Client: The target is a biotin attachment protein from Comamonadaceae: MTDITLAAEAWEGVDAAVEALVDKWLVQAGDTVRAGQPLANVVLVKSSQEITAPADGRIAQILVPAGGTFARGKPVATLA

The starting antibody Fv, numbered sequentially along each chain, is: VH: QVQLVQSGAEVKKPGASVKVSCKASGYTFTGYPINWVRQAPRQGLEWMGMILPATAKTRYAQKFKDRVTMTRDTSTSTVYMELSSLRSEDTAVYYCARVDDDLFGYALGYWGQGTLVTVSS VL: DIVMTQTPLSLSVTPGQPASISCRSSESLSQNPLNSFLYWYLHKPGQPPQLLIYLGSNRVSGVPDRFSGSGSGTDFTLKISRVEAEDVGVYYCMQNRDNPMTFGGGTKVEIK

Consultant: Every structure and every effect on binding here is a computer prediction, not a measurement.

Client: What does VL N99L do? VL Asn99, in CDR-L3, hydrogen-bonds to the backbone of target Asp23.

Consultant: Predicted affinity rises sharply, and this variant becomes the parent, the design that further changes build on. Leucine gives up the hydrogen bond and rests against target Ala66 and Gly67, while VL Asn32 gains a hydrogen bond to target Gln61. The small loop residues probably offer a surface that suits a nonpolar side chain.

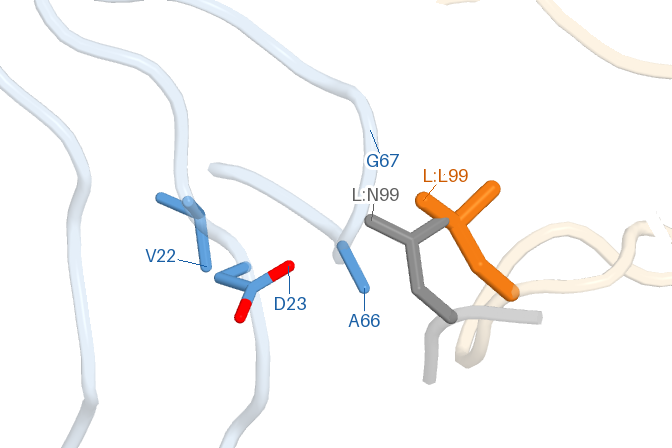
VL N99L, with the old side chain in gray, the new one in orange, and target Asp23, Ala66 and Gly67 in blue. Throughout, dashed lines are the polar contacts of just the one model drawn; the text counts only contacts that most of the models share.

Client: How about VH L52K + VL P33Y + VL D98L? VH Leu52 lies against target Leu21, while VL Pro33 and Asp98 graze target Ala60 and Ala66, respectively.

Consultant: That variant is far less likely to bind, by the model. No reliable binding arrangement emerges, so the new contacts are unknown. Putting a charge beside target Leu21 may be costly, but any of the three changes could be responsible.

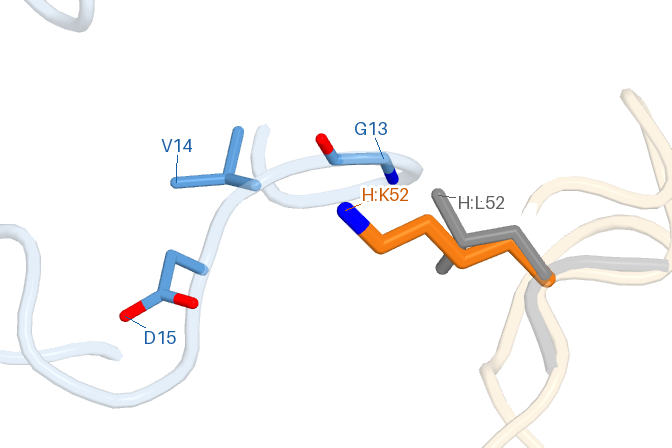
VH L52K near target Gly13, Val14 and Asp15, with the parent overlaid on the variant's pose.

Client: In CDR-H3, VH Asp102 forms a salt bridge with target Lys74, and in CDR-L1, VL Ser30 brushes target Ala29. What happens with VH D102T + VL S30G?

Consultant: The modelled interaction gets much weaker. Threonine has no stable partner, and although the glycine backbone bonds to target Gln28, hydrogen bonds from VH Tyr106 to target Thr69 and between the backbones of VL Gln31 and target Ile62 disappear. Losing the charge pair and loosening CDR-L1 could both contribute.

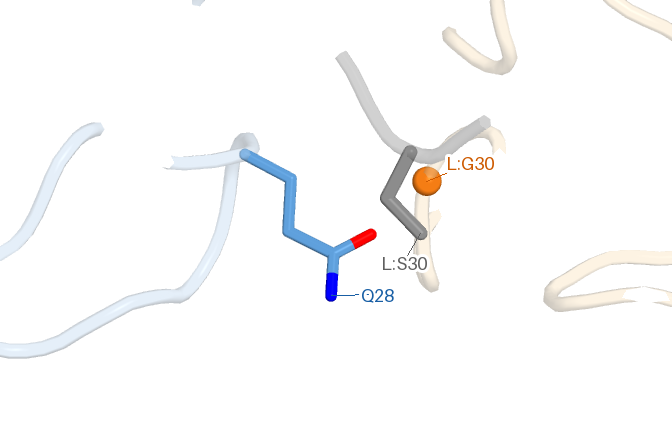
VL S30G beside target Gln28, with the parent overlaid on the variant's pose.

Client: And VL Q31Y+N32Q? VL Gln31 hydrogen-bonds to the backbone of target Ile62, and VL Asn32 to target Gln61.

Consultant: Predicted affinity falls steeply, and the Fv cannot be placed with confidence. Both original residues hold the same target strand, so larger side chains may spoil a close fit there.

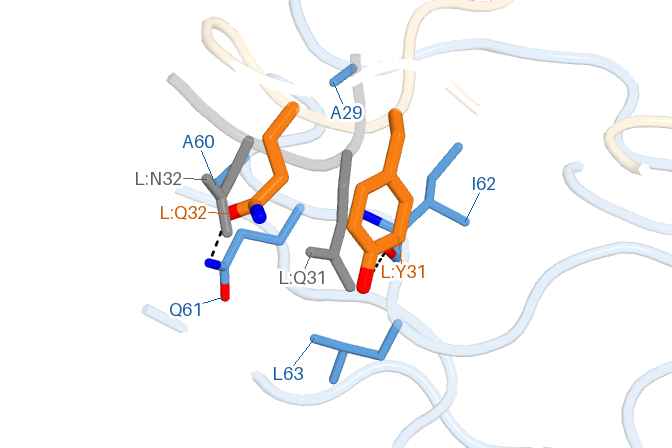
VL Q31Y+N32Q with target Gln61, Ile62 and Leu63.

Client: VH Gly31 just reaches target Thr69, and VL Phe37 sits against target Ile62 and Pro65. How does VH G31A + VL F37Y fare?

Consultant: The pair is predicted to be very harmful. There is no trustworthy complex to inspect, although only a methyl and a hydroxyl are added. The hydroxyl might be unwelcome on that nonpolar patch, but the alanine cannot be ruled out.

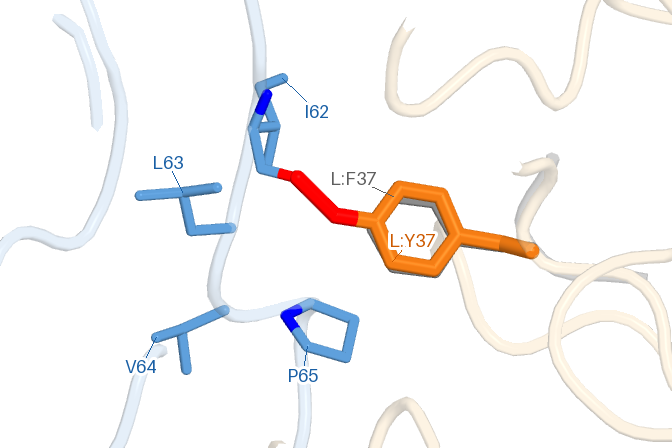
VL F37Y with target Ile62, Val64 and Pro65.

Client: What of VL N32D+F37L, which alters the contact with target Gln61 and the ring over target Ile62 and Pro65?

Consultant: The modelled interaction gets weaker. Aspartate keeps the hydrogen bond and packing with target Gln61, but leucine reaches only target Pro65. VH Tyr106 also loses its bond to target Thr69. A plausible cause is that leucine covers less of the patch than the ring, though the new charge may matter too.

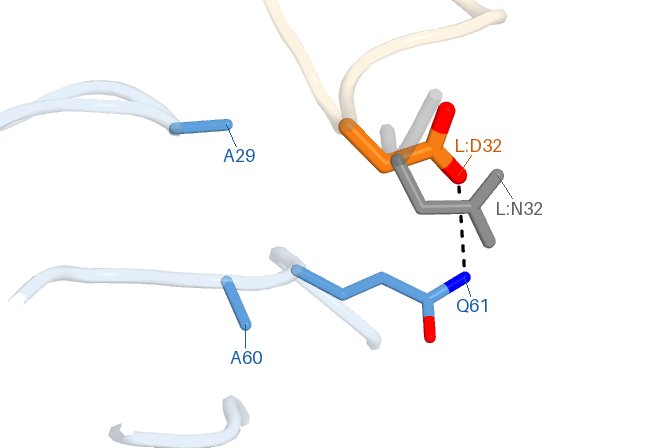
VL N32D with target Ala29, Ala60 and Gln61.

Client: Next is VH G31N + VH M50H + VL E27D. VH Met50, in CDR-H2, leans on target Gly67, while VH Gly31 and VL Glu27 only skim target Thr69 and Gln28.

Consultant: By the model, binding becomes much less likely. VH Asn31 gains contacts with target Glu19 and Thr69, and VL Asp27 stays marginal. The histidine hardly reaches target Leu21 and Gly67, and VL Arg97 loses its backbone bond to target Ala66. Replacing flexible methionine with a polar ring may cost more than the new contacts return.

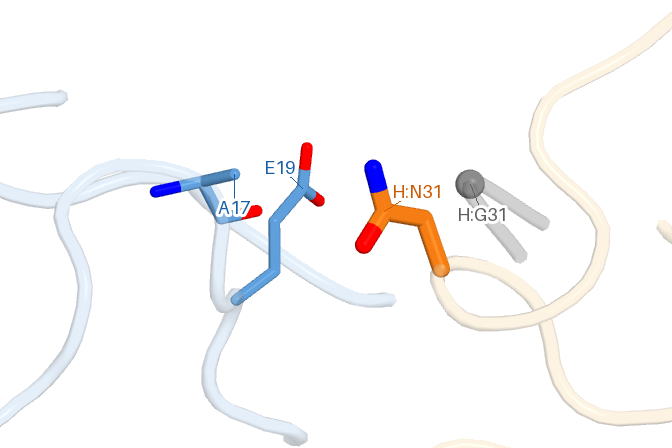
VH G31N with target Ala17 and Glu19.

Client: VL Ser28 and Ser30 make only glancing contact with target Gln28 and Ala29. What comes of VL S28Q+S30L?

Consultant: Predicted affinity rises, and both changes join the parent. VL Gln28 now lies against target Gln28 and hydrogen-bonds to it, while the leucine still only brushes target Ala29. Glutamine's longer reach is the likelier explanation, although neither change appears alone.

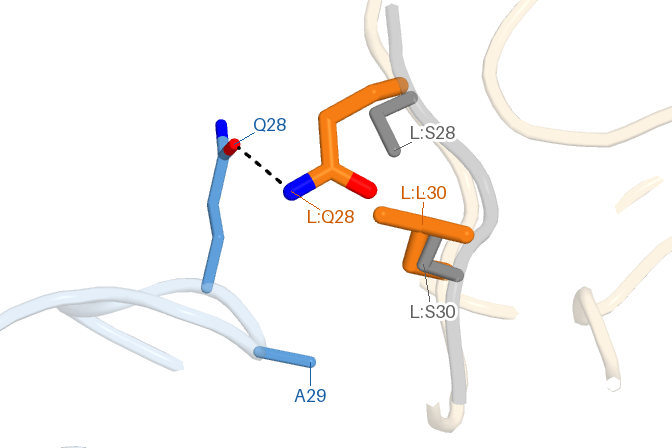
VL S28Q+S30L with target Gln28 and Ala29.

Client: What about VH Y106N? This CDR-H3 tyrosine covers target Val64, Pro65 and Gly68 and hydrogen-bonds to the backbone of target Thr69.

Consultant: This change alone makes the modelled interaction far weaker, leaving no dependable pose. Asparagine is probably too short to replace a ring that both spreads over the target loop and carries a hydroxyl out to the backbone.

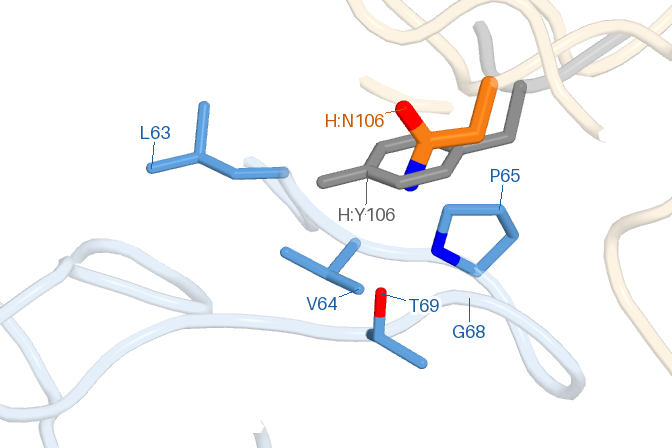
VH Y106N with target Val64, Pro65, Gly68 and Thr69.

Client: And VL Q31R, at the glutamine that bonds to the backbone of target Ile62?

Consultant: There is a large fall in predicted affinity. Arginine keeps the same hydrogen bonds, so the contacts don't explain it. Its extra size or charge may fit poorly beside this strand.

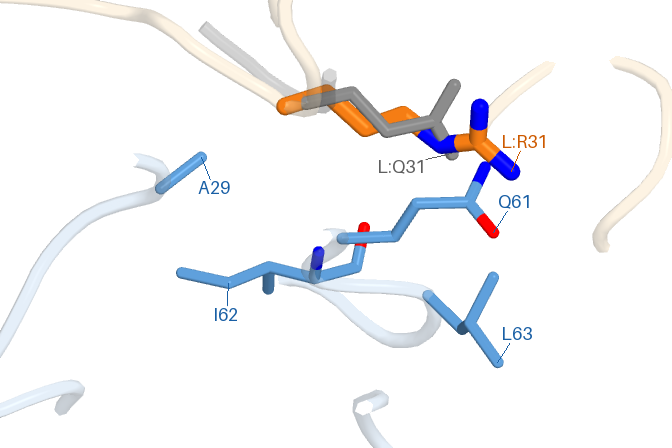
VL Q31R with target Gln61, Ile62 and Leu63.

Client: VL Leu99 rests on target Ala66 and Gly67. What does VL L99W do there?

Consultant: It is predicted to be strongly harmful. Tryptophan keeps those contacts and bonds to the backbone of target Asp23. However, neighbouring contacts rearrange: VH Met50 comes off target Leu21 and Gly67, and VH Pro33 moves from target Thr69 to Leu21. The bulky ring seems to disturb the VH side of the interface.

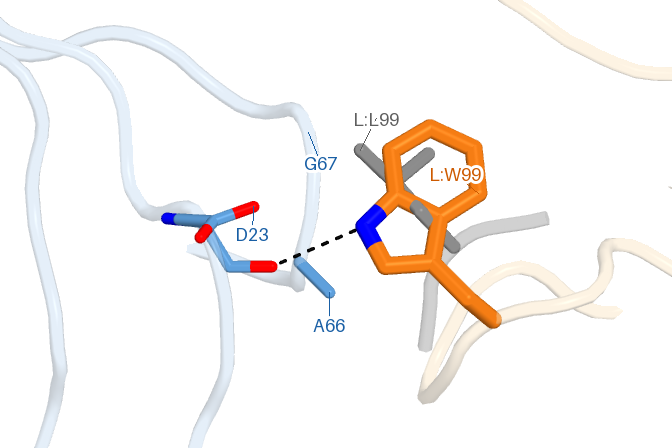
VL L99W with target Asp23, Ala66 and Gly67.

Client: How does VH K57I + VH F104P + VL L34D compare? VH Lys57 touches target Val43, while VH Phe104 and VL Leu34 have no consistent target contact.

Consultant: The modelled interaction gets stronger, so all three are carried into the parent. Isoleucine lightly touches target Leu21, Val43, Val45 and Lys46, and the other two still lack stable partners. The contacts give no clear reason. Removing a positive charge from a mostly nonpolar patch near target Lys46 might help, as might proline stiffening CDR-H3.

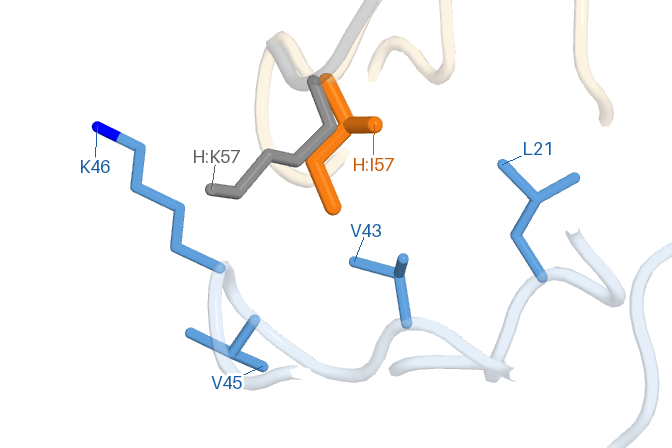
VH K57I with target Leu21, Val43, Val45 and Lys46.

Client: In CDR-L3, VL Asn96 sits against target Pro65, close to where VL Leu99 meets target Ala66 and Gly67. What about VL N96L+L99H?

Consultant: Predicted affinity falls a long way. VL Leu96 only grazes target Pro65 and Ala66, while histidine keeps the contacts of VL Leu99. Looser packing on the proline or a more polar group on the loop could account for it.

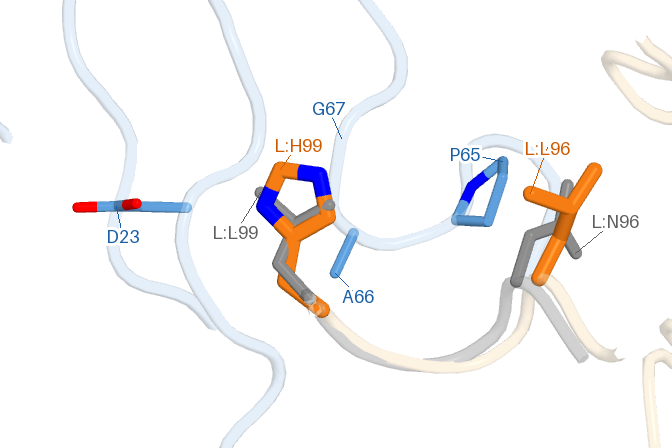
VL N96L+L99H with target Asp23, Pro65, Ala66 and Gly67.

Client: Take VL F37I+R97F+L99M. VL Phe37 covers target Ile62 and Pro65, VL Arg97 pairs backbone to backbone with target Ala66, and VL Leu99 meets target Ala66 and Gly67.

Consultant: The model makes this variant much less likely to bind. The backbone bond survives, but isoleucine misses target Ile62, and methionine shifts to target Asp23 and Gly67. VL Asn96 also leaves target Pro65. A new salt bridge from VL Asp98 to target Lys24 apparently cannot offset the poorer fit.

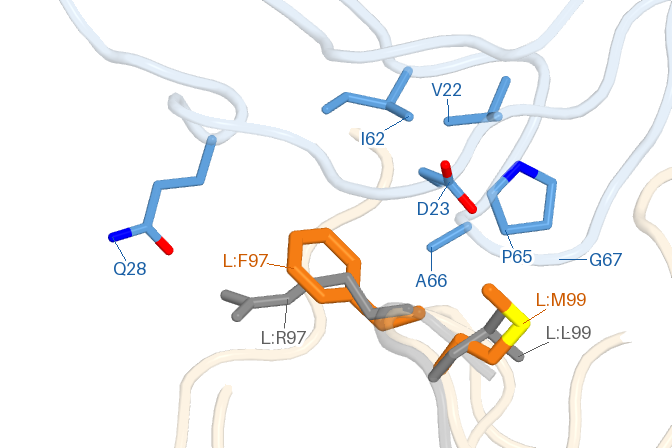
VL R97F+L99M with target Asp23, Pro65, Ala66 and Gly67.

Client: What happens with VH G31R + VH R59W + VL L99N? VH Gly31 now skims target Glu19, VH Arg59 forms a salt bridge with target Asp23, and VL Leu99 covers target Ala66 and Gly67.

Consultant: The combination is predicted to be harmful. VH Arg31 gains a salt bridge with target Glu19, but tryptophan offers target Asp23 only a hydrogen bond, and asparagine lacks the packing on target Gly67. Undoing VL N99L, which helps on its own, probably explains at least part of the loss.

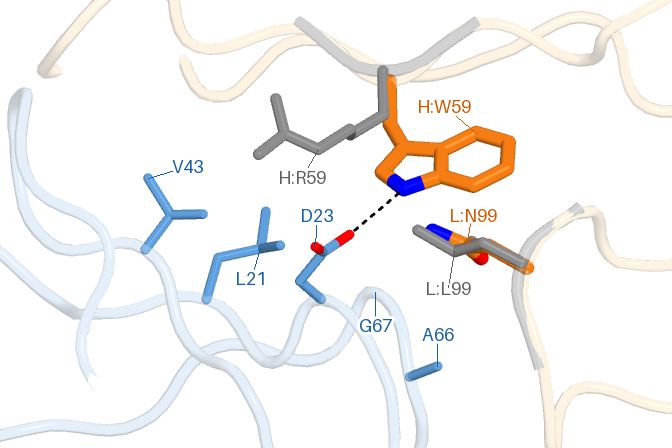
VH R59W + VL L99N with target Leu21, Asp23, Ala66 and Gly67.

Client: VL Asn32 both touches target Gln61 and hydrogen-bonds to it. What is the effect of VL N32S?

Consultant: Predicted affinity is about the same, and the parent keeps its asparagine. Serine stays against target Gln61 without the hydrogen bond, and VH Arg59 picks up contact with target Leu21. That bond may be worth little, since water can satisfy exposed polar groups.

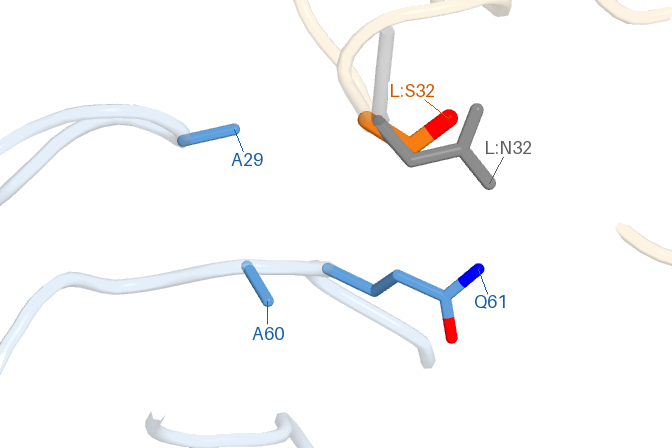
VL N32S with target Ala29, Ala60 and Gln61.

Client: And VH M50R+Y106N? The methionine lies on target Leu21 and Gly67, and the tyrosine holds target Val64, Pro65, Gly68 and Thr69.

Consultant: The modelled interaction is far weaker, with no credible placement on the target. VH Y106N does that alone, so this says little about arginine except that it offers no rescue.

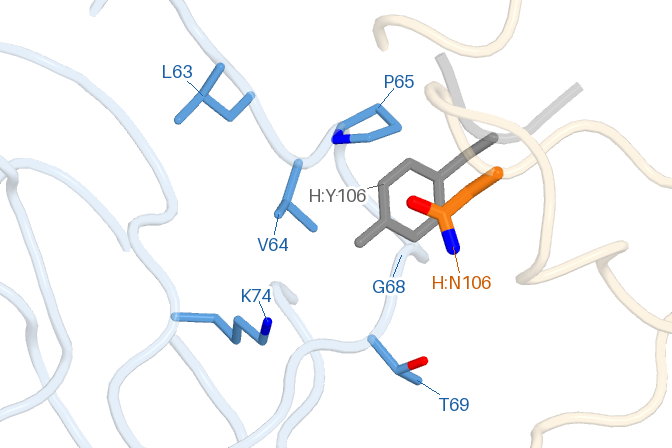
VH Y106N with target Val64, Pro65, Thr69 and Lys74.

Client: What does VH M50L do to that methionine's contact with target Leu21 and Gly67?

Consultant: It is predicted to be harmless but no real help, so the parent is unchanged. Leucine keeps the packing on target Gly67 and loses that on Leu21. A similarly sized nonpolar side chain appears to be enough.

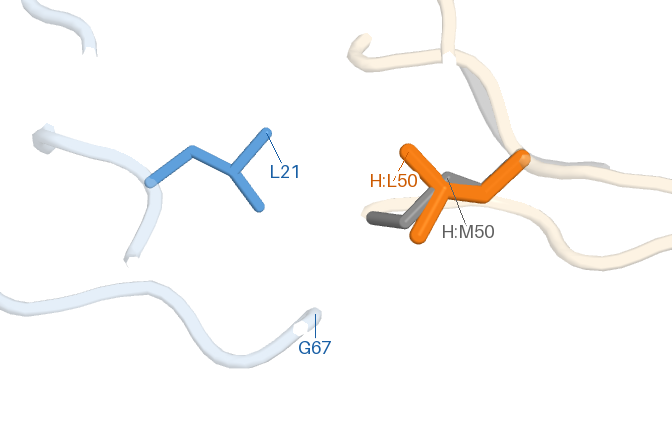
VH M50L with target Leu21 and Gly67.

Client: Which design comes out best overall?

Consultant: The one carrying VH K57I+F104P and VL S28Q+S30L+L34D+N99L. Its predicted affinity is far above that of the start, and its interface is modelled with confidence. Its sequence is: VH: QVQLVQSGAEVKKPGASVKVSCKASGYTFTGYPINWVRQAPRQGLEWMGMILPATAITRYAQKFKDRVTMTRDTSTSTVYMELSSLRSEDTAVYYCARVDDDLPGYALGYWGQGTLVTVSS VL: DIVMTQTPLSLSVTPGQPASISCRSSEQLLQNPDNSFLYWYLHKPGQPPQLLIYLGSNRVSGVPDRFSGSGSGTDFTLKISRVEAEDVGVYYCMQNRDLPMTFGGGTKVEIK

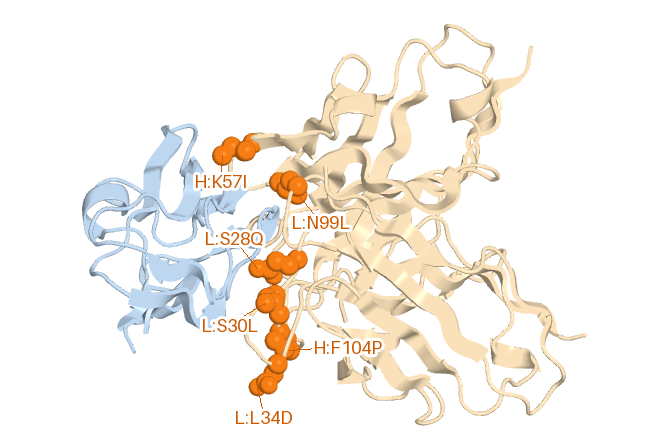
The whole final complex, with the target in pale blue, the binder in pale orange and the side chains that differ from the start as orange spheres.

Client: So what does this target want from a binder?

Consultant: The predictions favor close coverage of the target stretch from Gln61 to Thr69. Single changes give the firmest evidence: tyrosine at VH 106 to span the loop, leucine at VL 99 over target Ala66 and Gly67, and glutamine at VL 31 beside the backbone of target Ile62. VH 50 accepts methionine or leucine, and VL 32 asparagine or serine.

Combined changes suggest, less firmly, phenylalanine at VL 37 and asparagine at VL 96 around target Pro65, glutamine at VL 28 reaching target Gln28, and nonpolar side chains at VH 52 and 57 near target Leu21. The best design also keeps the salt bridge from VH Arg59 to target Asp23 and the backbone bond from VL Arg97 to target Ala66.

The predictions argue against trading the VH 106 ring for a short polar group, putting tryptophan or asparagine at VL 99, or enlarging VL 31. They also disfavor variants that gain a hydrogen bond or salt bridge while giving up packing on the central loop.